A binder for the bacterial ribosomal silencing factor RsfS faces a surface of mixed chemistry. Greasy and aromatic side chains lie across strands, helices and loops, interspersed with acids and exposed backbone. The problem is to cover the oily parts without burying polar groups that are left with no partner.

The target sequence: MDSKEKALKTAEFLHDKKAQDIKILELKELTIITDYFVICSAESTTQVKALAEYLQETMQQEGYKLYGIEGFSHAHWVLMDYGDVIVHIFLEETRRYYDLERLWLDAPRIQIEKITSDKSRAVYR

The starting binder, a helical miniprotein of 83 residues: MDKEEAEKLLEELKEALKNGDYDKIFEVMKKAHPLVKKYYKDSDDEYAKEFIKFAESSLKRKRYLKVMLIILFAALLGIIKKQ

Modelled complex:
């Protein structure tokens, strides 16, 4: 299974469910933690939970295994571990507080602008 | 712990993870864990209190290194942000 395809698929599903400010960080060459982070924002804990539930359902339908989920009940930060892809669904304020993205400022960002018009392709790598 | 110390631990951890140096990864984690725990336990900041709940809930499950490392990174970033 191509980890980049999995990362793009998670971003696509989050976008379909109206997640905000979706970022895909390519970590393959930078750390042994995982291949990709997919990070997004929500405006309320209700939306965070809805995004997590939707992603879990759609990813299961696609046959992807969820290895773990952290933080769902409080829904300020939900971490969903799909192995070589880790998805972070943040309440907007919590995302700004931790600024997890700055850990890997040197990580390539995959632009997702074409997700809205061409779900089979990333905009740029 | 202060901003400079948190930044140093964070960079050591990033470098160890980039190199796949498990001895160094565990050395940094062992050094950082009590300092981070003390900082958040003594803090009256709302985000610090919520972070402790998140981290403790995760500790009640079987832990794998990946999640522990991400939690530690978030903790160090929170310390840096506060200062």
């Amino acid at each position: 299974m191509d980890s980049k395809e999995k990362a793009l698929k998670t971003a696509e599903f989050l976008h379909d469910k109206k997640a905000q400010d979706i970022k895909i960080l390519e970590l393959k060459e930078l750390t042994i933690i995982t291949d990709y982070f997919v990070i997004c924002s929500a405006e309320s804990t209700t939306q965070v939970k809805a995004l997590a539930e939707y992603l879990q359902e759609t990813m299961q339908q696609e046959g992807y295994k969820l290895y773990g989920i952290e933080g769902f009940s409080h829904a300020h930060w939900v971490l969903m571990d799909y192995g070589d892809v880790i998805v972070h669904i943040f309440l907007e304020e919590t995302r700004r507080y931790y600024d997890l993205e700055r850990l890997w400022l040197d990580a390539p960002r995959i632009q997702i602008e074409k997700i809205t018009s061409d779900k089979s392709r990333a905009v740029y790598r | 712990m202060d901003k400079e110390e948190a930044e140093k631990l964070l960079e050591e951890l990033k470098e160890a993870l980039k190199n796949g140096d498990y001895d160094k990864i565990f050395e940094v984690m062992k050094k950082a864990h009590p300092l981070v725990k003390k900082y958040y336990k003594d803090s009256d900041d709302e985000y610090a209190k919520e972070f402790i709940k998140f981290a403790e809930s995760s500790l009640k499950r079987k832990r794998y290194l990946k999640v522990m490392l991400i939690i530690l990174f978030a903790a160090l970033l929170g310390i840096i942000k506060k200062q």

Every structure and binding outcome here was computed, and none was measured. Each design made changes to the parent sequence, meaning the best binder up to that point, and was compared with it.

## Binder positions 10 and 61

With tyrosine in place of Leu10 and glutamine in place of Arg61, the binder was predicted to bind far less strongly, and the change was dropped. Leu10 had rested against the target's Leu103, while Arg61 had formed a salt bridge with the target's Glu70. The new design could not be placed reliably on the target, so it was unclear whether the added bulk or the lost charge mattered more.

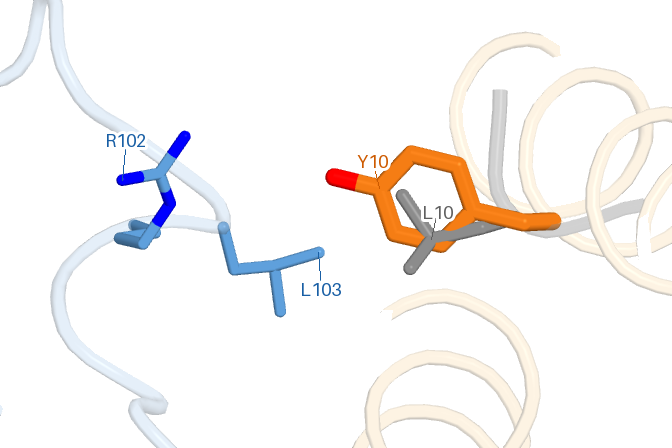
Tyrosine in place of Leu10 near the target's Arg102 and Leu103, with the old side chain gray, the new one orange and target residues blue. Only one of the repeated predictions is pictured each time, with dashes for its possible hydrogen bonds; a bond that most other predictions lack is treated as absent in the text.

## Binder positions 66 and 77

Arginine in place of Lys66, with phenylalanine in place of Leu77, came out likely on par with the parent sequence, which stayed. Arginine kept the salt bridge to the target's Asp81 but lost a hydrogen bond to the Gly83 backbone. Phenylalanine still lay against the target's Arg102 and Leu103, trading Leu100 for Asp99. Preserving charge at one position and greasiness at the other may have kept the balance.

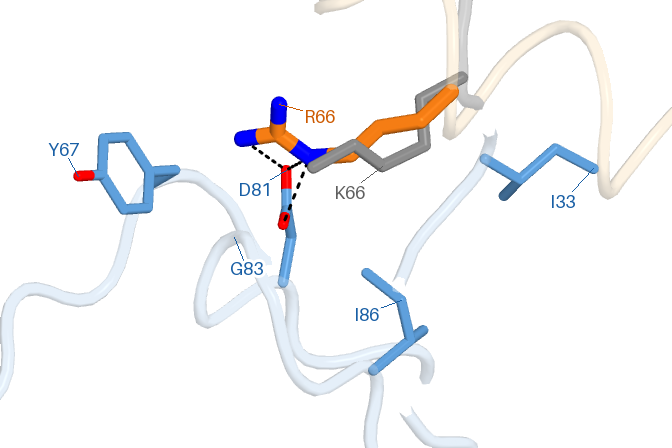
Arginine in place of Lys66, with the target's Ile33, Asp81, Gly83 and Ile86.

## Binder positions 47, 67 and 78

This design put glutamine in place of Tyr47, leucine in place of Val67 and valine in place of Gly78. By the model's reckoning it was a stronger binder, and it became the parent sequence.

Tyr47 had touched the target's Glu93 and Tyr97. Gln47 sat elsewhere, hydrogen bonding to the target backbone at Ala75, His76 and Trp77, a job suited to an amide that both donates and accepts. Leu67 reached beyond the target's Glu70 to Gly68, Leu79 and Asp81, and Val78 gave the target's Tyr97 and Tyr98 a side chain to lean on. Any of the three could have contributed.

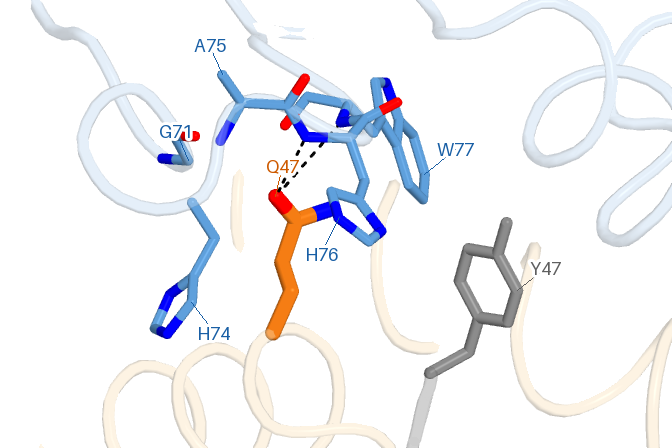
Glutamine in place of Tyr47 by the target's His74, Ala75, His76 and Trp77, with the old binder laid onto the new pose.

## Binder positions 54 and 73

Given lysine in place of Phe54 and leucine in place of Phe73, the binder was expected to hold the target more strongly, and both changes were carried forward. Phe54 had pressed a nonpolar ring against the target's acidic Glu70, where lysine now made a salt bridge. Leu73 kept the target's Leu103 but gave up Ile33 and Trp104. Charge pairing was a plausible source of the gain, though neither change was tried alone.

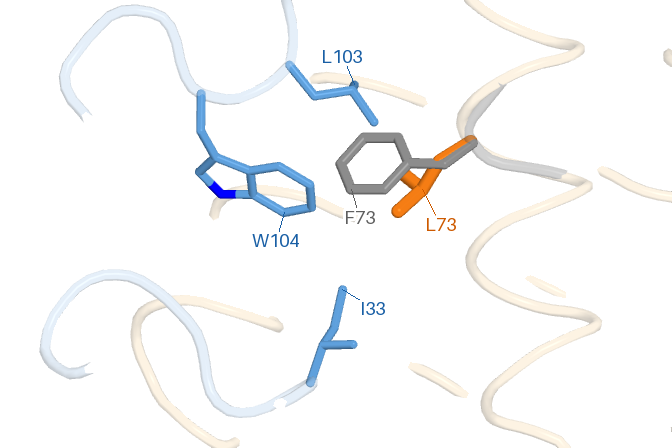
Leucine in place of Phe73, with the target's Ile33, Leu103 and Trp104.

## Binder positions 29 and 74

Glutamate in place of Met29, with proline in place of Ala74, was likely a far looser binder and was set aside. Position 29 had no consistent target contact either way. Ala74 had nestled against the target's Trp77 and Tyr98, whereas proline left Trp77 for Leu100 and Leu103. Proline lacks the backbone NH a helix needs and may have distorted the binder's fourth helix, though the glutamate could also have unsettled the fold.

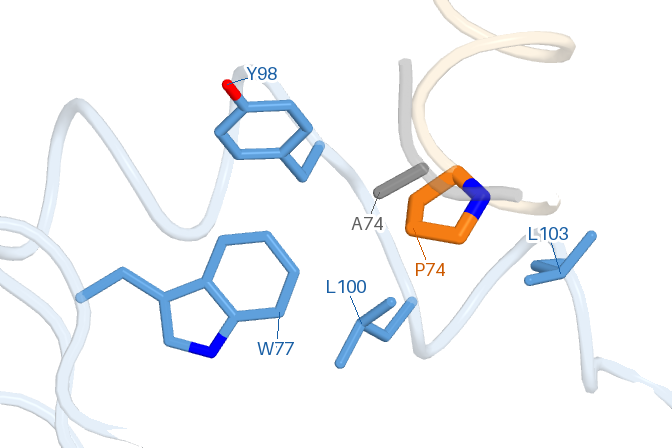
Proline in place of Ala74, among the target's Trp77, Tyr98, Leu100 and Leu103.

## Binder positions 17, 51 and 77

Tyrosine went in place of Leu17, Phe51 and Leu77 together. The model judged this a weaker binder, so the parent sequence stood. Position 17 lost its backbone hydrogen bond with the target's Ile32, while position 77 kept its partners. Tyr51 gained hydrogen bonds to the target backbone but lost the packing that phenylalanine had made on Trp77 and Leu79. The new bonds may not have paid for the lost nonpolar contact.

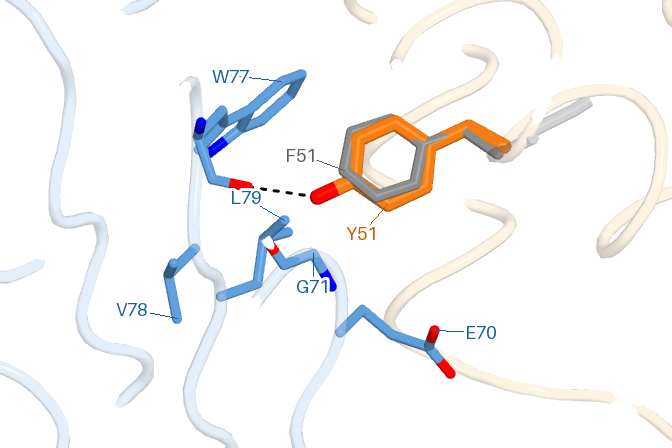
Tyrosine in place of Phe51, with the target's Glu70, Gly71, Trp77 and Leu79.

## Binder positions 14, 66 and 77

With arginine in place of Lys14, asparagine in place of Lys66 and isoleucine in place of Leu77, predicted binding fell sharply, and none was kept. Arg14 preserved a hydrogen bond to the target's Leu103 backbone, while Ile77 lost touch with the target's Arg102. Short, neutral Asn66 bonded to the target's Ile33 backbone but gave up the Asp81 salt bridge and the Gly83 hydrogen bond. That made it the leading suspect among the three.

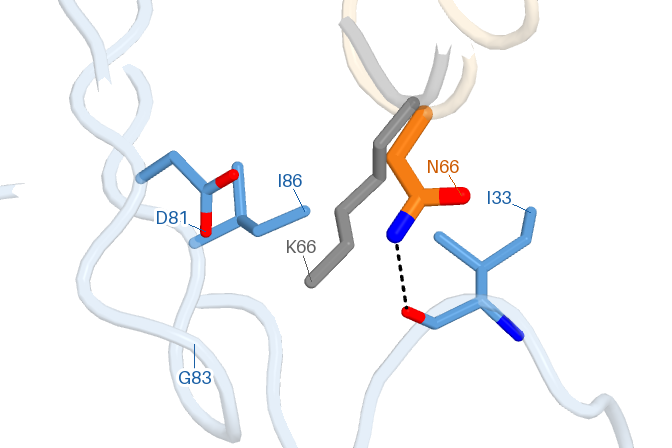
Asparagine in place of Lys66, with the target's Ile33, Asp81, Gly83 and Ile86.

## Binder position 74

Methionine in place of Ala74 was likely far looser than the parent sequence and was discarded. It kept the target's Trp77 and Tyr98 and added Leu100, but the binder's Leu77, about one helical turn away, came off the target's Arg102 and Leu103. Together with the proline design, this suggested a tight space where anything bulkier than alanine disturbs its neighbors.

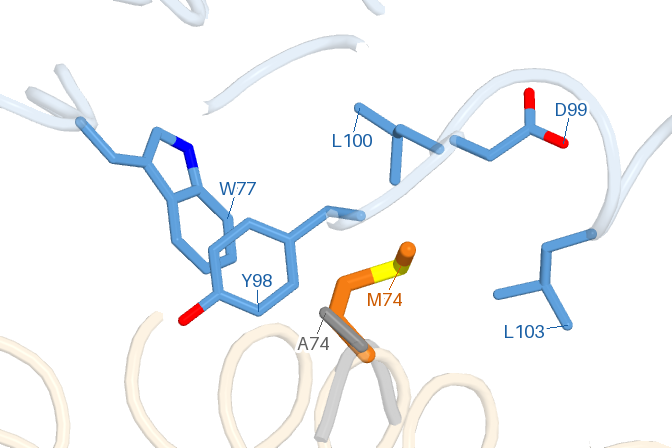
Methionine in place of Ala74, among the target's Trp77, Tyr98, Leu100 and Leu103.

## Binder position 77

By the model's estimate, histidine in place of Leu77 made a stronger binder, and it joined the parent sequence. Histidine retained leucine's contacts with the target's Arg102 and Leu103 and added a hydrogen bond to the Asp99 backbone. The binder's Lys81 also formed a salt bridge with that aspartate. A compact ring that can both pack and hydrogen bond seemed to suit this partly polar patch.

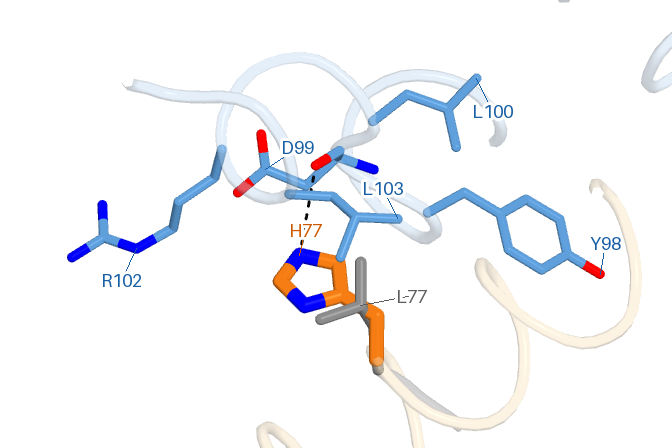
Histidine in place of Leu77, with the target's Asp99, Arg102 and Leu103.

## Binder positions 47 and 51

With leucine in place of both Gln47 and Phe51, the binder was predicted to bind much more weakly, and the pair was dropped. Leu47 had no polar group to maintain the hydrogen bonds to the target backbone at His76 and Trp77. Leu51 reached only the target's Glu70, where phenylalanine had also covered Gly71, Trp77 and Leu79. Either loss could have loosened the binder's third helix from the target.

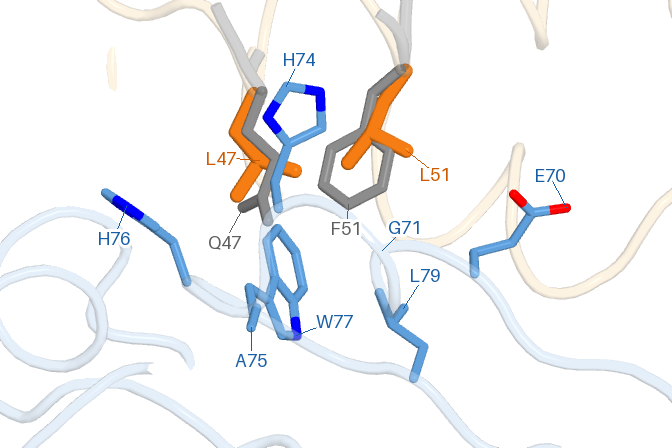
Leucines in place of Gln47 and Phe51, with the target's Glu70, Gly71, His76, Trp77 and Leu79.

## Binder positions 14 and 47

Leucine in place of Lys14, with asparagine in place of Gln47, was probably looser than the parent sequence and went no further. Leu14 exchanged the hydrogen bond to the target's Leu103 backbone for contact with Trp104. Asn47 still touched the target's His74 and His76 but made neither backbone bond. Its amide, one carbon shorter, may have fallen out of reach, although the cost could not be split between the changes.

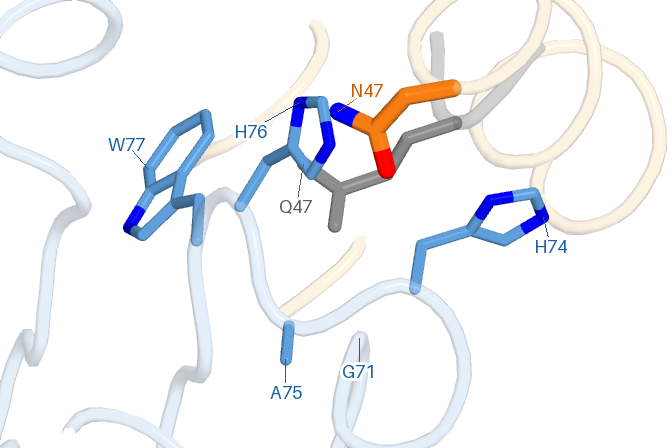
Asparagine in place of Gln47, near the target's His74, His76 and Trp77.

## Binder position 47

Tyrosine in place of Gln47 restored the starting residue. The model reckoned it a far weaker binder, and glutamine stayed. Tyrosine lay against the target's His74 and His76 and hydrogen bonded to the latter, but lost both backbone bonds and the contact with Trp77. This lone change showed that Gln47 mattered to the prediction, probably through the backbone bonds that leucine and asparagine had also missed.

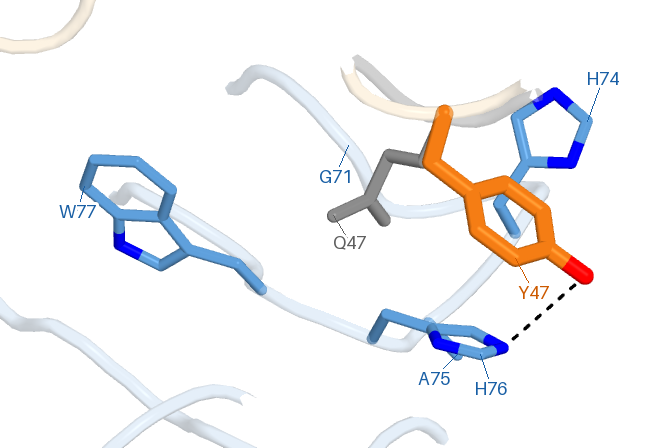
Tyrosine in place of Gln47, near the target's His74, His76 and Trp77.

## Binder position 67

With alanine in place of Leu67, the binder was expected to bind less strongly, so leucine remained. Leucine had spread across the target's strands, touching Gly68, Ile69, Glu70, Leu79, Asp81 and Ile86. Alanine's methyl group reached only Glu70, presumably leaving much of that surface uncovered.

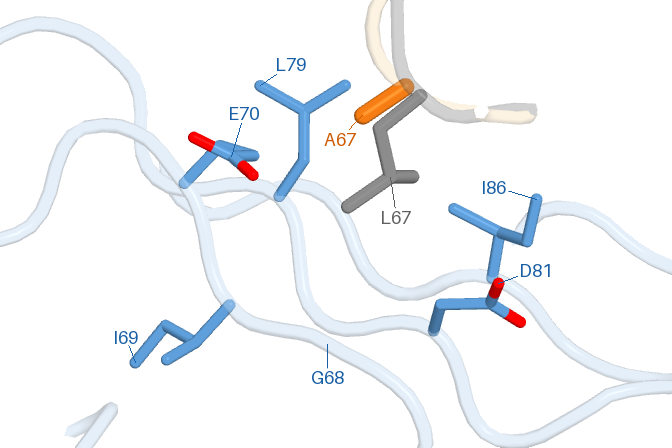
Alanine in place of Leu67, over the target's Gly68, Ile69, Glu70, Leu79, Asp81 and Ile86.

## Binder position 46

Histidine in place of Glu46 looked about level with the parent sequence in predicted binding and was not adopted. Both side chains only grazed the target's His74. Out at the rim, losing a negative charge apparently made little difference.

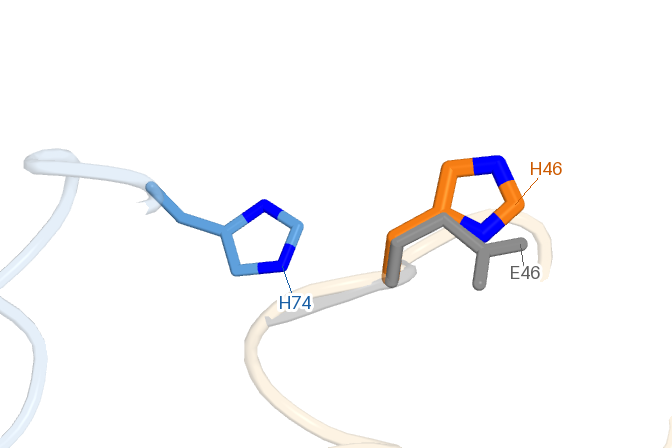
Histidine in place of Glu46, near the target's His74.

## Binder position 71

In the model's view, leucine in place of Ile71 gave a weaker binder, and isoleucine was retained. Isoleucine had packed against the target's Trp77 and Leu79, while leucine merely brushed Trp77. The two are isomers, so the position of the branch, next to the backbone in isoleucine, probably decided the fit.

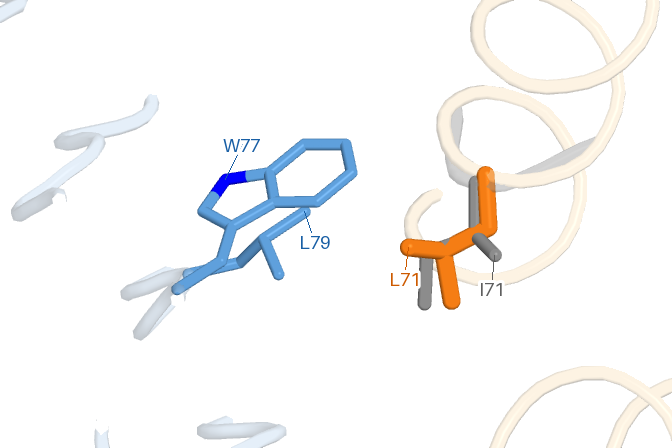
Leucine in place of Ile71, with the target's Trp77 and Leu79.

## Binder positions 40 and 51

Given phenylalanine in place of Tyr40 and lysine in place of Phe51, the binder was predicted to bind far less strongly, and both were set aside. Without the hydroxyl, position 40 lost its hydrogen bond to the target's Tyr97 and hardly touched it. Lys51 bonded to the target's Trp77 backbone but gave up phenylalanine's packing. Every replacement of Phe51 had thinned that packing, though always alongside other changes.

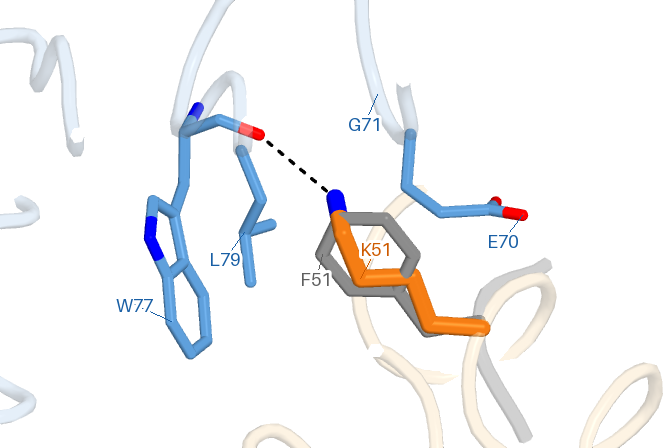
Lysine in place of Phe51, with the target's Glu70, Gly71, Trp77 and Leu79.

## Binder position 40

Valine in place of Tyr40 was likely looser than the parent sequence and was not kept. Tyrosine had both leaned on and hydrogen bonded to the target's Tyr97, while valine made no lasting contact. As with phenylalanine, the interaction faded, suggesting that it took tyrosine's length and hydroxyl together.

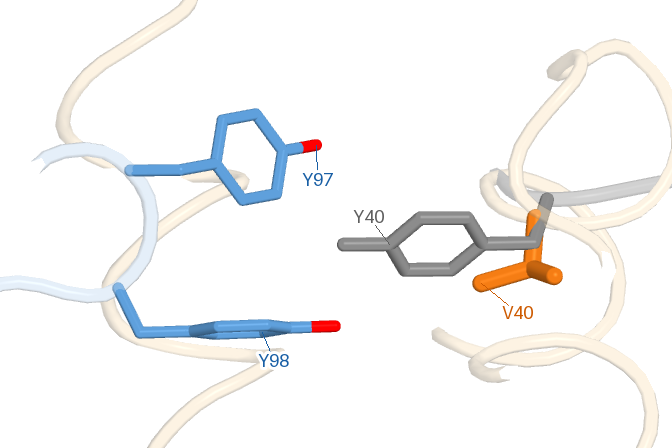
Valine in place of Tyr40, near the target's Tyr97 and Tyr98.

## Binder position 70

By the model's reckoning, valine in place of Ile70 was about as good a binder, and the parent sequence stood. Valine kept the target's Phe37 and Leu79 while losing Ile33 and Ile86. The remaining nonpolar contact was apparently enough.

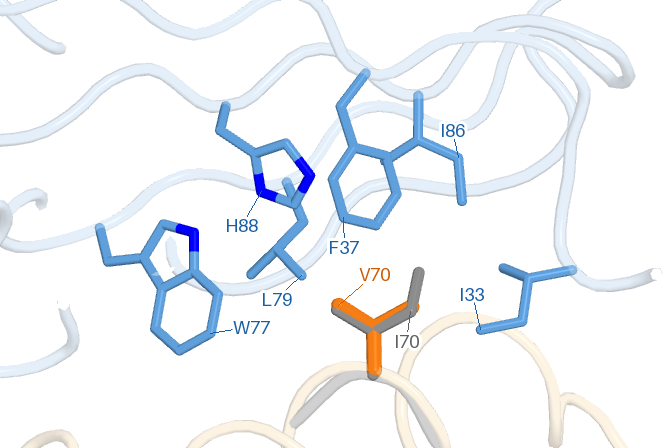
Valine in place of Ile70, among the target's Ile33, Phe37, Leu79 and Ile86.

## What the predictions favor

The best design was the one that introduced His77, having inherited Gln47, Lys54, Leu67, Leu73 and Val78. It had a confidently modelled interface and was predicted to bind far better than the starting binder.

Its sequence: MDKEEAEKLLEELKEALKNGDYDKIFEVMKKAHPLVKKYYKDSDDEQAKEFIKKAESSLKRKRYLKLMLIILLAALHVIIKKQ

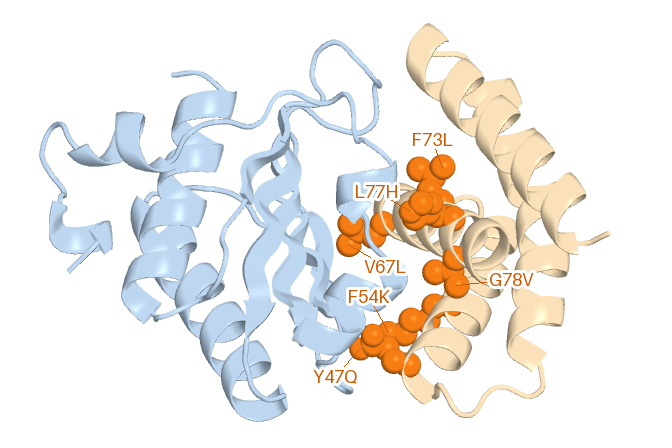
The final complex, with the target pale blue, the binder pale orange and side chains that differ from the start as orange spheres.

The predictions favored a closely fitted nonpolar center, with binder residues Phe51, Leu67 and Ile71 covering the target's strands around Trp77 and Leu79. Binder position 70 accepted isoleucine or valine, while position 74 did best as a small alanine.

Around that center, they favored polar groups with the reach to meet specific partners: the binder's Gln47 for the target backbone at His76 and Trp77, its His77 for the Asp99 backbone, and its Tyr40 for Tyr97. Positive charges at binder positions 54, 66 and 81 faced the target's Glu70, Asp81 and Asp99, though none was tested alone.

On these predictions, the things to avoid are bulk at binder position 74, trimming Leu67 or Tyr40, moving the branch of Ile71, and giving up Gln47's backbone bonds. More tentatively, they also argue against proline in the fourth helix, removing the charge at position 66, and trading Phe51's packing for a hydrogen bond.